Nanobody mutations against Stage V sporulation protein S

A lysine extends from a helix of the target, Stage V sporulation protein S from Moorella, offering a binder both a charged tip and a greasy stem. The binder here is a nanobody (VHH).

Target sequence: MDVLKVSASTDPSKLSGAISAVVRGSGEVAVTAMGAQAVFNAVRGIAIARGRALVEGSDFDVKFMFRPLRLDGGDRERSAIKFVVKKVDAAAE

Starting nanobody: QVQLQESGGGLVQPGGSLRLSCAASGSTFSIKYMGWYRQPPGKQREWVATISKDGTAWYADSVKGRFAISRDNAKNTVYLQMNDLKPEDTAVYYCNAELRFRASWGQGTQVTVSS

Structure prediction before any mutation:
């Protein structure tokens, strides 16, 4: 499964383009974000990409979880949020 | 309407390089993103790389550090530089252009990595 790393400076609109591209290829993508702004950017990117999917007759199944990360060179462990996005058929009405 | 034409595929030995090109024509001002997908023999199509209009690029994990996507907006052309090619990179490579509510696809170009 391909993983898109999101930062506080990530443009959600461009991220949505990458999400749509990966989902078009394999039907699934992981999005990882650490910190409040990065998580907000990830959620916005997924929501925008979902809007495109709905027009095309698809929807997303989105699950999310904590992922522990170690900072390079540090003795601190931080948590990231991992979103798992899967393409599904849009529900009838 | 947008038409896409790929070129640059071929047979190459492991460790070799190829450069794919995809020229877009038609209503190209509507293109937001261009990218490359590949379909290995007997497998599903998979995403390789995507580039935005301003040159921001994303790569599949399997190709990071070996492949580079670039874009010449004046020529409406996207390129895929493929280095350190491996037998696993053997596939038909498709160019894609994302429009507002649909994608346009090329016909594909074969890349074969074999000794």
């Amino acid at each position: 499964m391909d993983v898109l790393k999101v930062s506080a400076s990530t443009d959600p609109s461009k991220l949505s383009g990458a999400i749509s591209a990966v989902v078009r290829g394999s039907g699934e993508v992981a999005v990882t974000a650490m910190g409040a702004q990065a998580v907000f950017n990830a959620v916005r990117g997924i929501a925008i990409a979902r809007g495109r999917a709905l027009v095309e007759g698809s929807d997303f199944d989105v699950k999310f979880m904590f992922r522990p990360l170690r900072l390079d060179g540090g003795d601190r462990e931080r948590s990231a949020i991992k979103f798992v996005v899967k393409k599904v058929d849009a529900a009838a009405e | 309407q947008v038409q896409l034409q790929e070129s640059g595929g071929g047979l190459v030995q492991p460790g070799g390089s190829l450069r794919l090109s995809c020229a877009a024509s038609g209503s190209t001002f509507s293109i937001k993103y261009m990218g490359w997908y590949r379909q290995p023999p007997g497998k599903q199509r998979e995403w390789v790389a995507t580039i935005s209009k301003d040159g921001t690029a994303w790569y599949a994990d399997s190709v990071k550090g070996r492949f580079a996507i670039s874009r010449d907006n004046a020529k409406n052309t996207v390129y895929l530089q493929m280095n350190d090619l491996k037998p696993e990179d053997t596939a038909v490579y498709y160019c894609n252009a994302e429009l507002r509510f649909r994608a346009s696809w090329g016909q594909g170009t074969q890349v074969t990595v074999s000794s």

All structures and binding effects described here come from computer modelling, not laboratory tests. Numbering runs sequentially along each chain rather than by an antibody scheme, and residues belong to the binder unless marked as the target's.

That lysine is target K14. The binder meets its helix with the CDR1 and CDR2 loops and several framework residues, while CDR3 lies toward target R24 and V55. Each trial mutates the current lead, initially the starting nanobody, and is judged against it. Mutations carry forward only where stated.

Trial 1. In CDR2, T50 rests against target A21, and D54 forms a salt bridge with target K14. In your opinion, does T50F+D54E push affinity up or down? Prediction: Down, sharply. The model cannot place this variant reliably. A bulky ring may crowd the helix, or the longer acid may misalign the bridge.

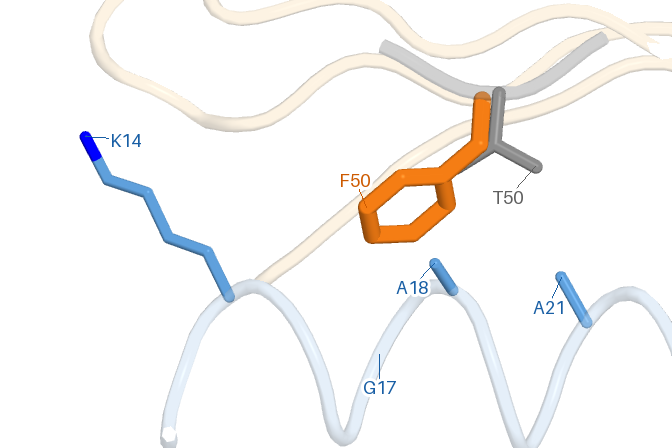
T50F beside target K14, G17, A18 and A21, with the old side chain gray, the new one orange and target residues blue. Only one of the repeated predictions is pictured each time, with dashes for its possible hydrogen bonds; the text counts only contacts that most of the models share.

Trial 2. Y33 in CDR1 lies over target K14 and G17 and hydrogen-bonds to the backbone of target S13; T56 in CDR2 grazes target K14. What does Y33S+T56E do to binding? Prediction: It weakens binding. No dependable binding geometry emerges. Serine is probably too small to cover the helix as the ring does, though T56E may contribute.

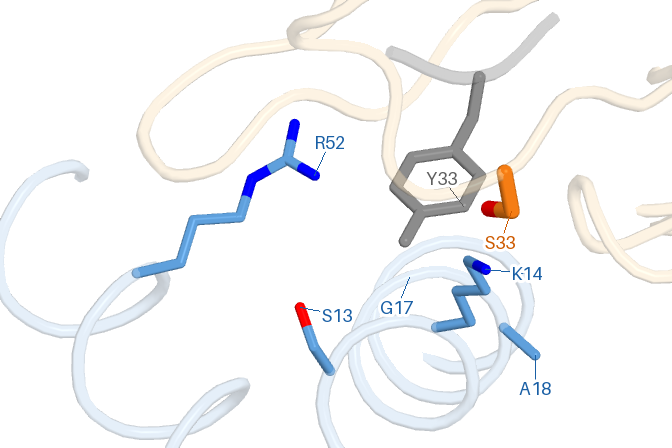
Y33S with target S13, K14, G17, A18 and R52.

Trial 3. D54 pairs with target K14, and F101 in CDR3 leans on target V55. Would D54E+F101W disrupt binding? Prediction: Yes, severely. The binder's placement is uncertain. D54E appears in two large setbacks now, hinting that the acid's length matters as well as its charge.

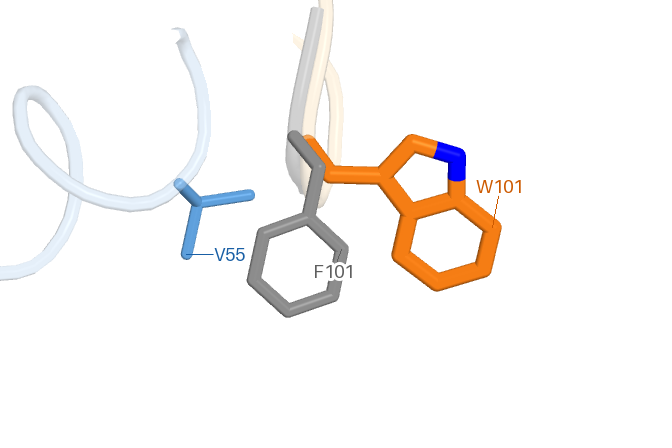
F101W near target V55, with the variant laid onto the earlier design's pose.

Trial 4. Y33 and D54 both touch target K14. Up, down or flat: how does Y33Q+D54Y affect binding? Prediction: Down, by a lot. The model finds no convincing arrangement. Losing both a ring over the helix and the lysine's charge partner is a plausible cause.

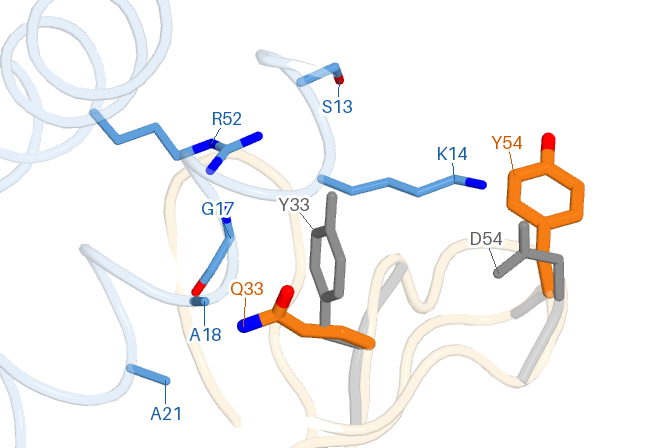
Y33Q+D54Y laid onto the earlier design's pose, with target residues including S13, K14 and G17.

Trial 5. Y33 bonds to the target S13 backbone, while S52 in CDR2 only brushes target K14. Is Y33F+S52T the better binder? Prediction: Yes, far better, and it becomes the current lead. F33 gives up the hydrogen bond but still covers target K14 and G17, and T52 settles against that lysine. In CDR3, E98 gains a salt bridge to target R52, which F101 also touches, while framework W105 leaves target R24. Nonpolar contact may suit this helix, although neither mutation can be credited alone.

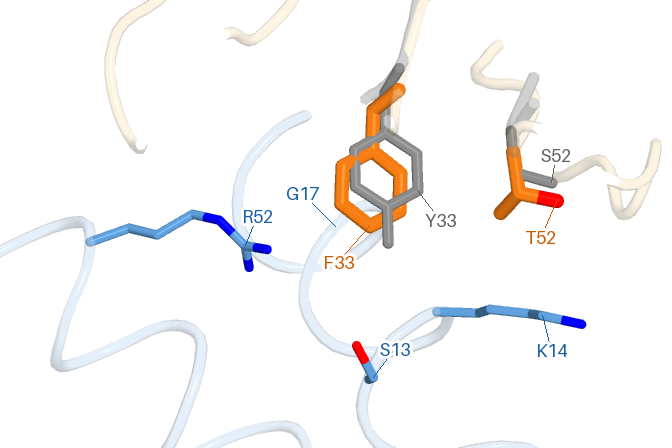
Y33F+S52T with target S13, K14, G17 and R52.

Trial 6. T50 touches target A21, and E98 forms salt bridges with target R24 and R52. I need a binder at least as good as the current lead: does T50I+E98D qualify? Prediction: No, it falls far short. I50 reaches target A18 as well as A21. D98 keeps both bridges but no longer nestles against target R52; F101 also loses that arginine, and F33 loses target K14. The shorter acid may hold CDR3 less favorably.

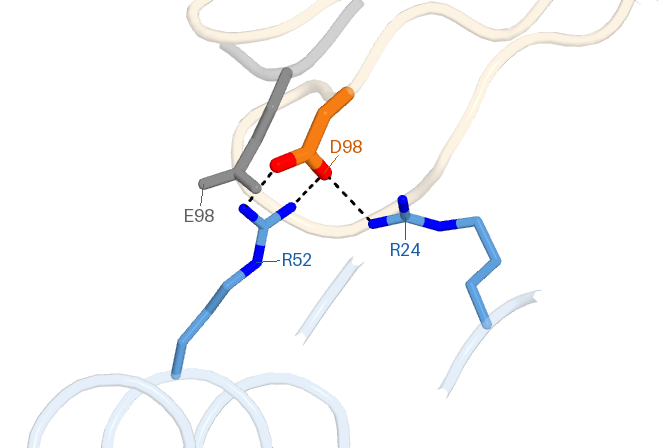
E98D with target R24 and R52.

Trial 7. D54 bridges to target K14, and R102 in CDR3 skims target V55. Would you say D54L+R102E moves affinity up or down? Prediction: Down, steeply. No trustworthy complex results. Leucine cannot balance the lysine's charge, a likely cost, though the charge reversal at 102 could also matter.

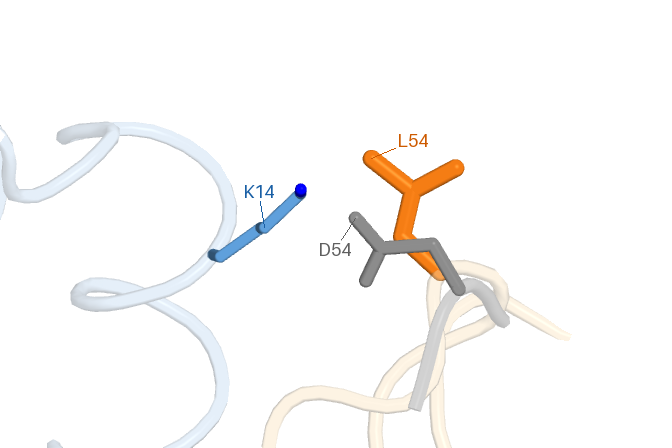
D54L near target K14, with the variant laid onto the earlier design's pose.

Trial 8. F33 covers target K14 and G17, and T56 is at the fringe of that lysine. What does F33Y+T56S do to binding? Prediction: It weakens binding greatly. The model leaves the binder's position unresolved, so no contacts explain why adding a hydroxyl and removing a methyl should cost so much.

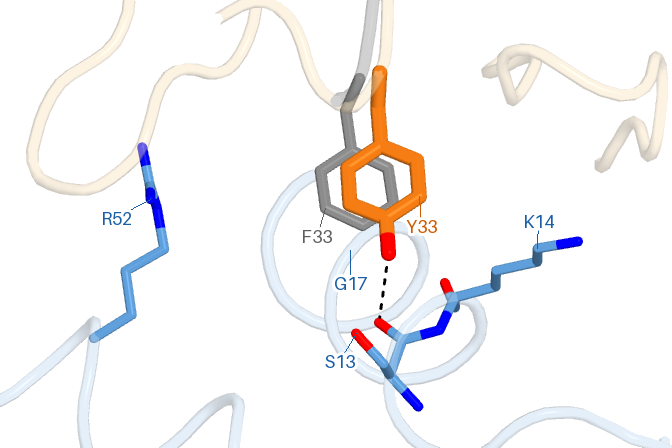
F33Y with target S13, K14, G17 and R52.

Trial 9. T56 hardly reaches target K14, while E98 engages target R24 and R52. Would T56Y+E98D disrupt binding? Prediction: Yes, binding suffers. Y56 lies against the lysine, and D98 retains both salt bridges. As in trial 6, however, positions 98 and 101 lose their snug fit with target R52, and here framework R45 also loses its bond to the target R24 backbone. The repetition casts suspicion on E98D.

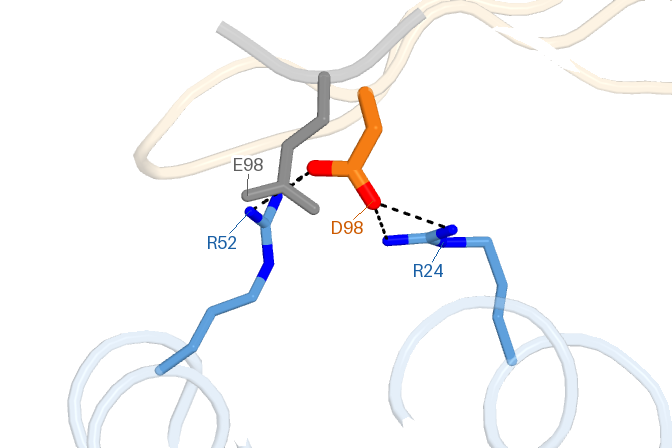
E98D beside target R24 and R52.

Trial 10. F33 sits over target K14 and G17, and F101 against target R52 and V55. Up, down or flat: what follows from F33Y+F101L? Prediction: Down. L101 keeps the same partners. Y33 hydrogen-bonds to target R52 and the target S13 backbone but leaves target K14, and E98 fits less closely against the arginine. The added hydrogen bonds may not repay the cost of stripping water from the hydroxyl.

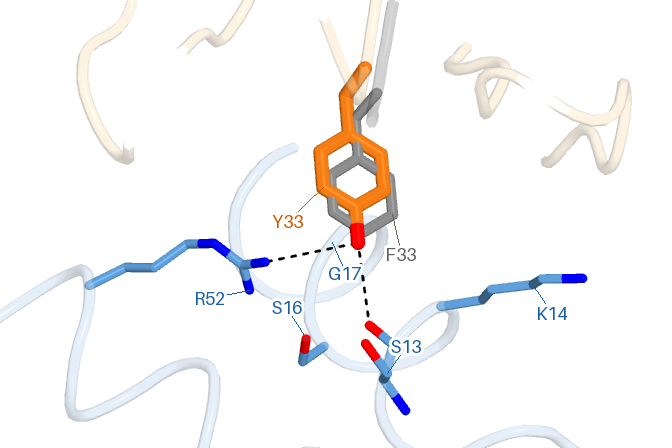
F33Y with target S13, K14, S16, G17 and R52.

Trial 11. T50 contacts target A21, and T52 contacts target K14. Is T50I+T52F the better binder? Prediction: Yes, and it becomes the current lead. I50 spans target A18 and A21, while F52 and T56 lie against target K14 and F33 moves off it. W105 returns to target R24. Greasier side chains plausibly suit the alanines and the lysine's stem. Since T50I also appears in trial 6, that setback points further toward E98D.

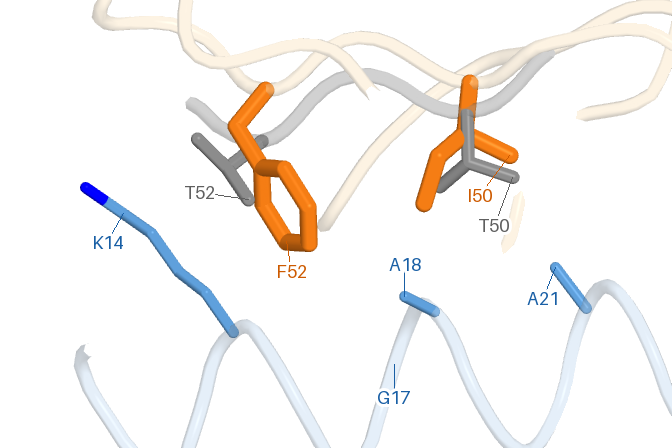
T50I+T52F with target K14, G17, A18 and A21.

Trial 12. I50 covers target A18 and A21, and R100 in CDR3 lightly touches target R52. Does I50Y+R100H at least match the current lead? Prediction: No, it falls well below. Y50 extends to target G17 too, but framework Y37 loses its fit against target R24, and H100 makes no lasting contact. Together with trial 1, this suggests that a ring is too bulky at 50.

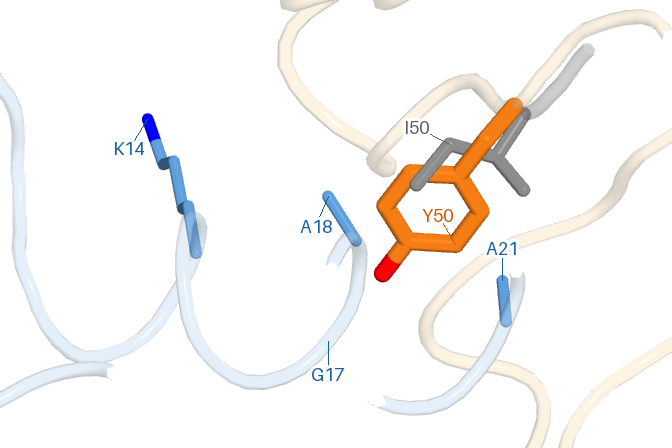
I50Y with target K14, G17, A18 and A21.

Trial 13. W58 in CDR2 contacts target L4, K14 and A18, while R102 has no stable partner. In your view, does W58F+R102G send affinity up or down? Prediction: Up, making this the current lead. F58 keeps target K14 and A18 but releases L4. The backbones of G102 and L99 now hydrogen-bond to target R52, E98 fits against it again, and framework Q44 bonds to the target G25 backbone. Glycine may let CDR3 close around the arginine while removing a nearby positive charge, though the smaller ring could help too.

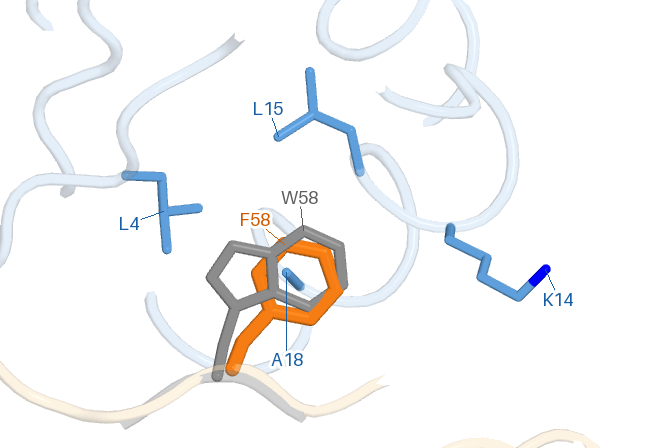
W58F with target L4, K14, L15 and A18.

Trial 14. D54 pairs with target K14, and L99 in CDR3 bonds to target R52 through its backbone. What does D54I+L99F do to binding? Prediction: It weakens binding substantially. F99 preserves the backbone bond, and I54 touches the lysine but cannot form a salt bridge. The Q44 bond also disappears. The missing charge pair is the likeliest explanation.

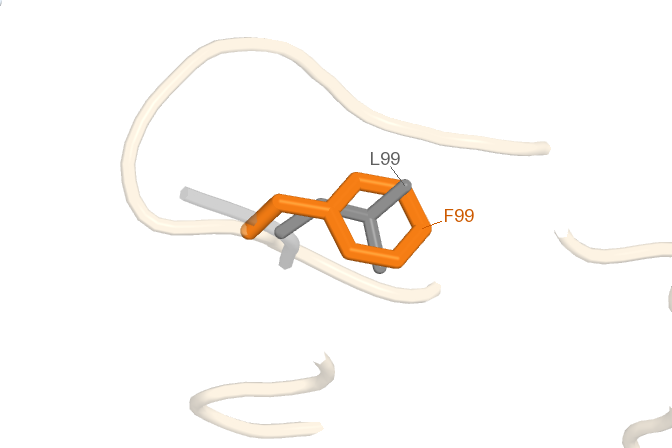
L99F, with no target residue close enough to be drawn.

Trial 15. F58 rests on target K14 and A18, and A103 in CDR3 just reaches target R24. Would F58Q+A103L disrupt binding? Prediction: Yes, badly. L103 presses against the arginine, but Q58 only grazes target L4 and A18. I50 loses target A18, and T56 loses target K14. The ring at 58 probably supports its neighbors as well as covering the helix.

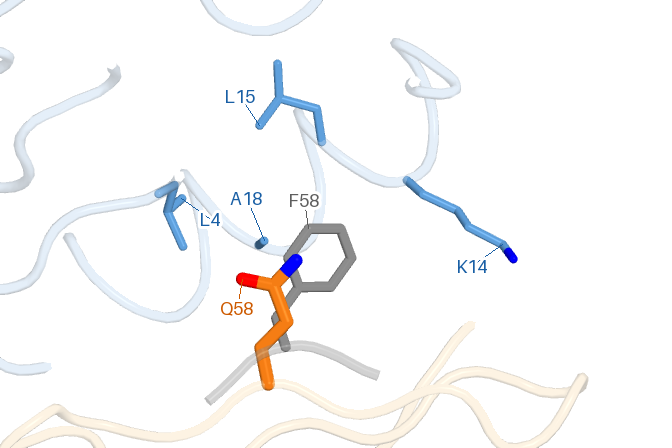
F58Q with target L4, K14, L15 and A18.

Trial 16. K32 in CDR1 sits near the like-charged target R52, and I50 covers target A18 and A21. Up, down or flat: where does K32P+I50N take binding? Prediction: Far down. The model gives no reliable placement. Any relief of repulsion may be outweighed by putting a polar amide against alanines, or by proline distorting CDR1.

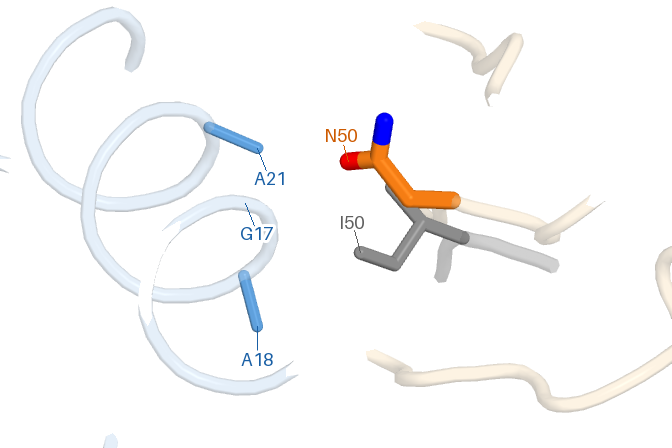
I50N with target G17, A18 and A21.

Trial 17. F33 lies over target G17, and the G102 backbone bonds to target R52. Is F33M+G102Q the better binder? Prediction: No, much worse. M33 still touches the glycine, but Q102 has no persistent contact, and framework Q44 and D61 lose hydrogen bonds to target G25, D2 and V3. Position 102 may need glycine's flexibility to make its bond, and methionine may cover the helix less well than a flat ring.

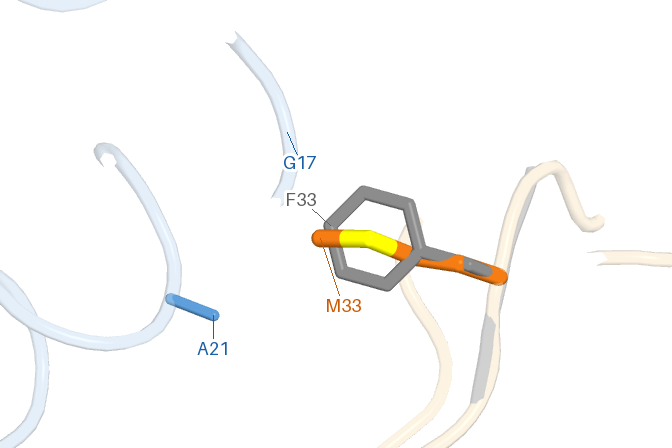
F33M with target G17 and A21.

Trial 18. F58 contacts target K14 and A18, while E98 bridges target R24 and R52. Only a match for the current lead or better will do: does F58R+E98D clear that bar? Prediction: No, it misses widely. R58 trades its helix contacts for a hydrogen bond to the target K5 backbone. D98 loses both salt bridges and merely brushes target R52. Either loss could account for the decline.

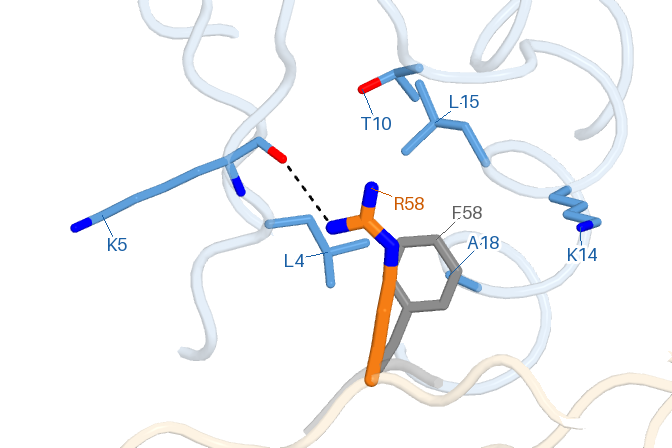
F58R with target residues including L4, K5, K14 and A18.

Trial 19. F52 lies along target K14, and the L99 backbone bonds to target R52. Do you expect F52S+L99R to move affinity up or down? Prediction: Down, heavily. The complex is too uncertain to interpret. Serine presumably uncovers the lysine's stem, while the new arginine may repel target R52.

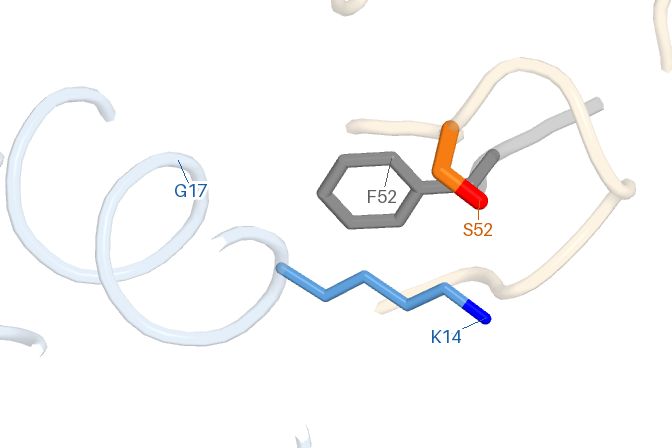
F52S with target K14 and G17.

The best design overall comes from trial 13. It carries Y33F+T50I+S52F+W58F+R102G relative to the start, is predicted to bind far better, and has a confidently modelled interface.

Final nanobody: QVQLQESGGGLVQPGGSLRLSCAASGSTFSIKFMGWYRQPPGKQREWVAIIFKDGTAFYADSVKGRFAISRDNAKNTVYLQMNDLKPEDTAVYYCNAELRFGASWGQGTQVTVSS

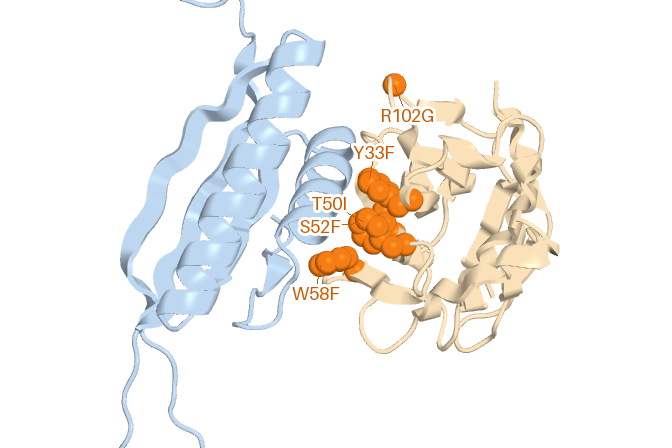
The whole final complex, with the target pale blue, the binder pale orange and side chains that differ from the start as orange spheres.

Because mutations always come in pairs, preferences at single positions remain inferences. Along the target's helix, the predictions favor nonpolar cover: phenylalanine at 33 over target G17, isoleucine at 50 over target A18 and A21, and phenylalanines at 52 and 58 against the stem of target K14. That lysine's tip is best met by aspartate at 54.

In CDR3, they favor glutamate at 98, long enough to bridge target R24 and R52 while lying against the latter. They also favor glycine at 102, in a loop whose backbone bonds to target R52 at positions 99, 100 and 102. Framework Y37, Q44, W47, D61 and W105, never mutated, complete the interface from the target's N-terminus to its R24 and G25.

The predictions argue against replacing D54, shortening E98, placing a ring or an amide at 50, or putting polar side chains at 33, 52 or 58, even where these offer a new hydrogen bond.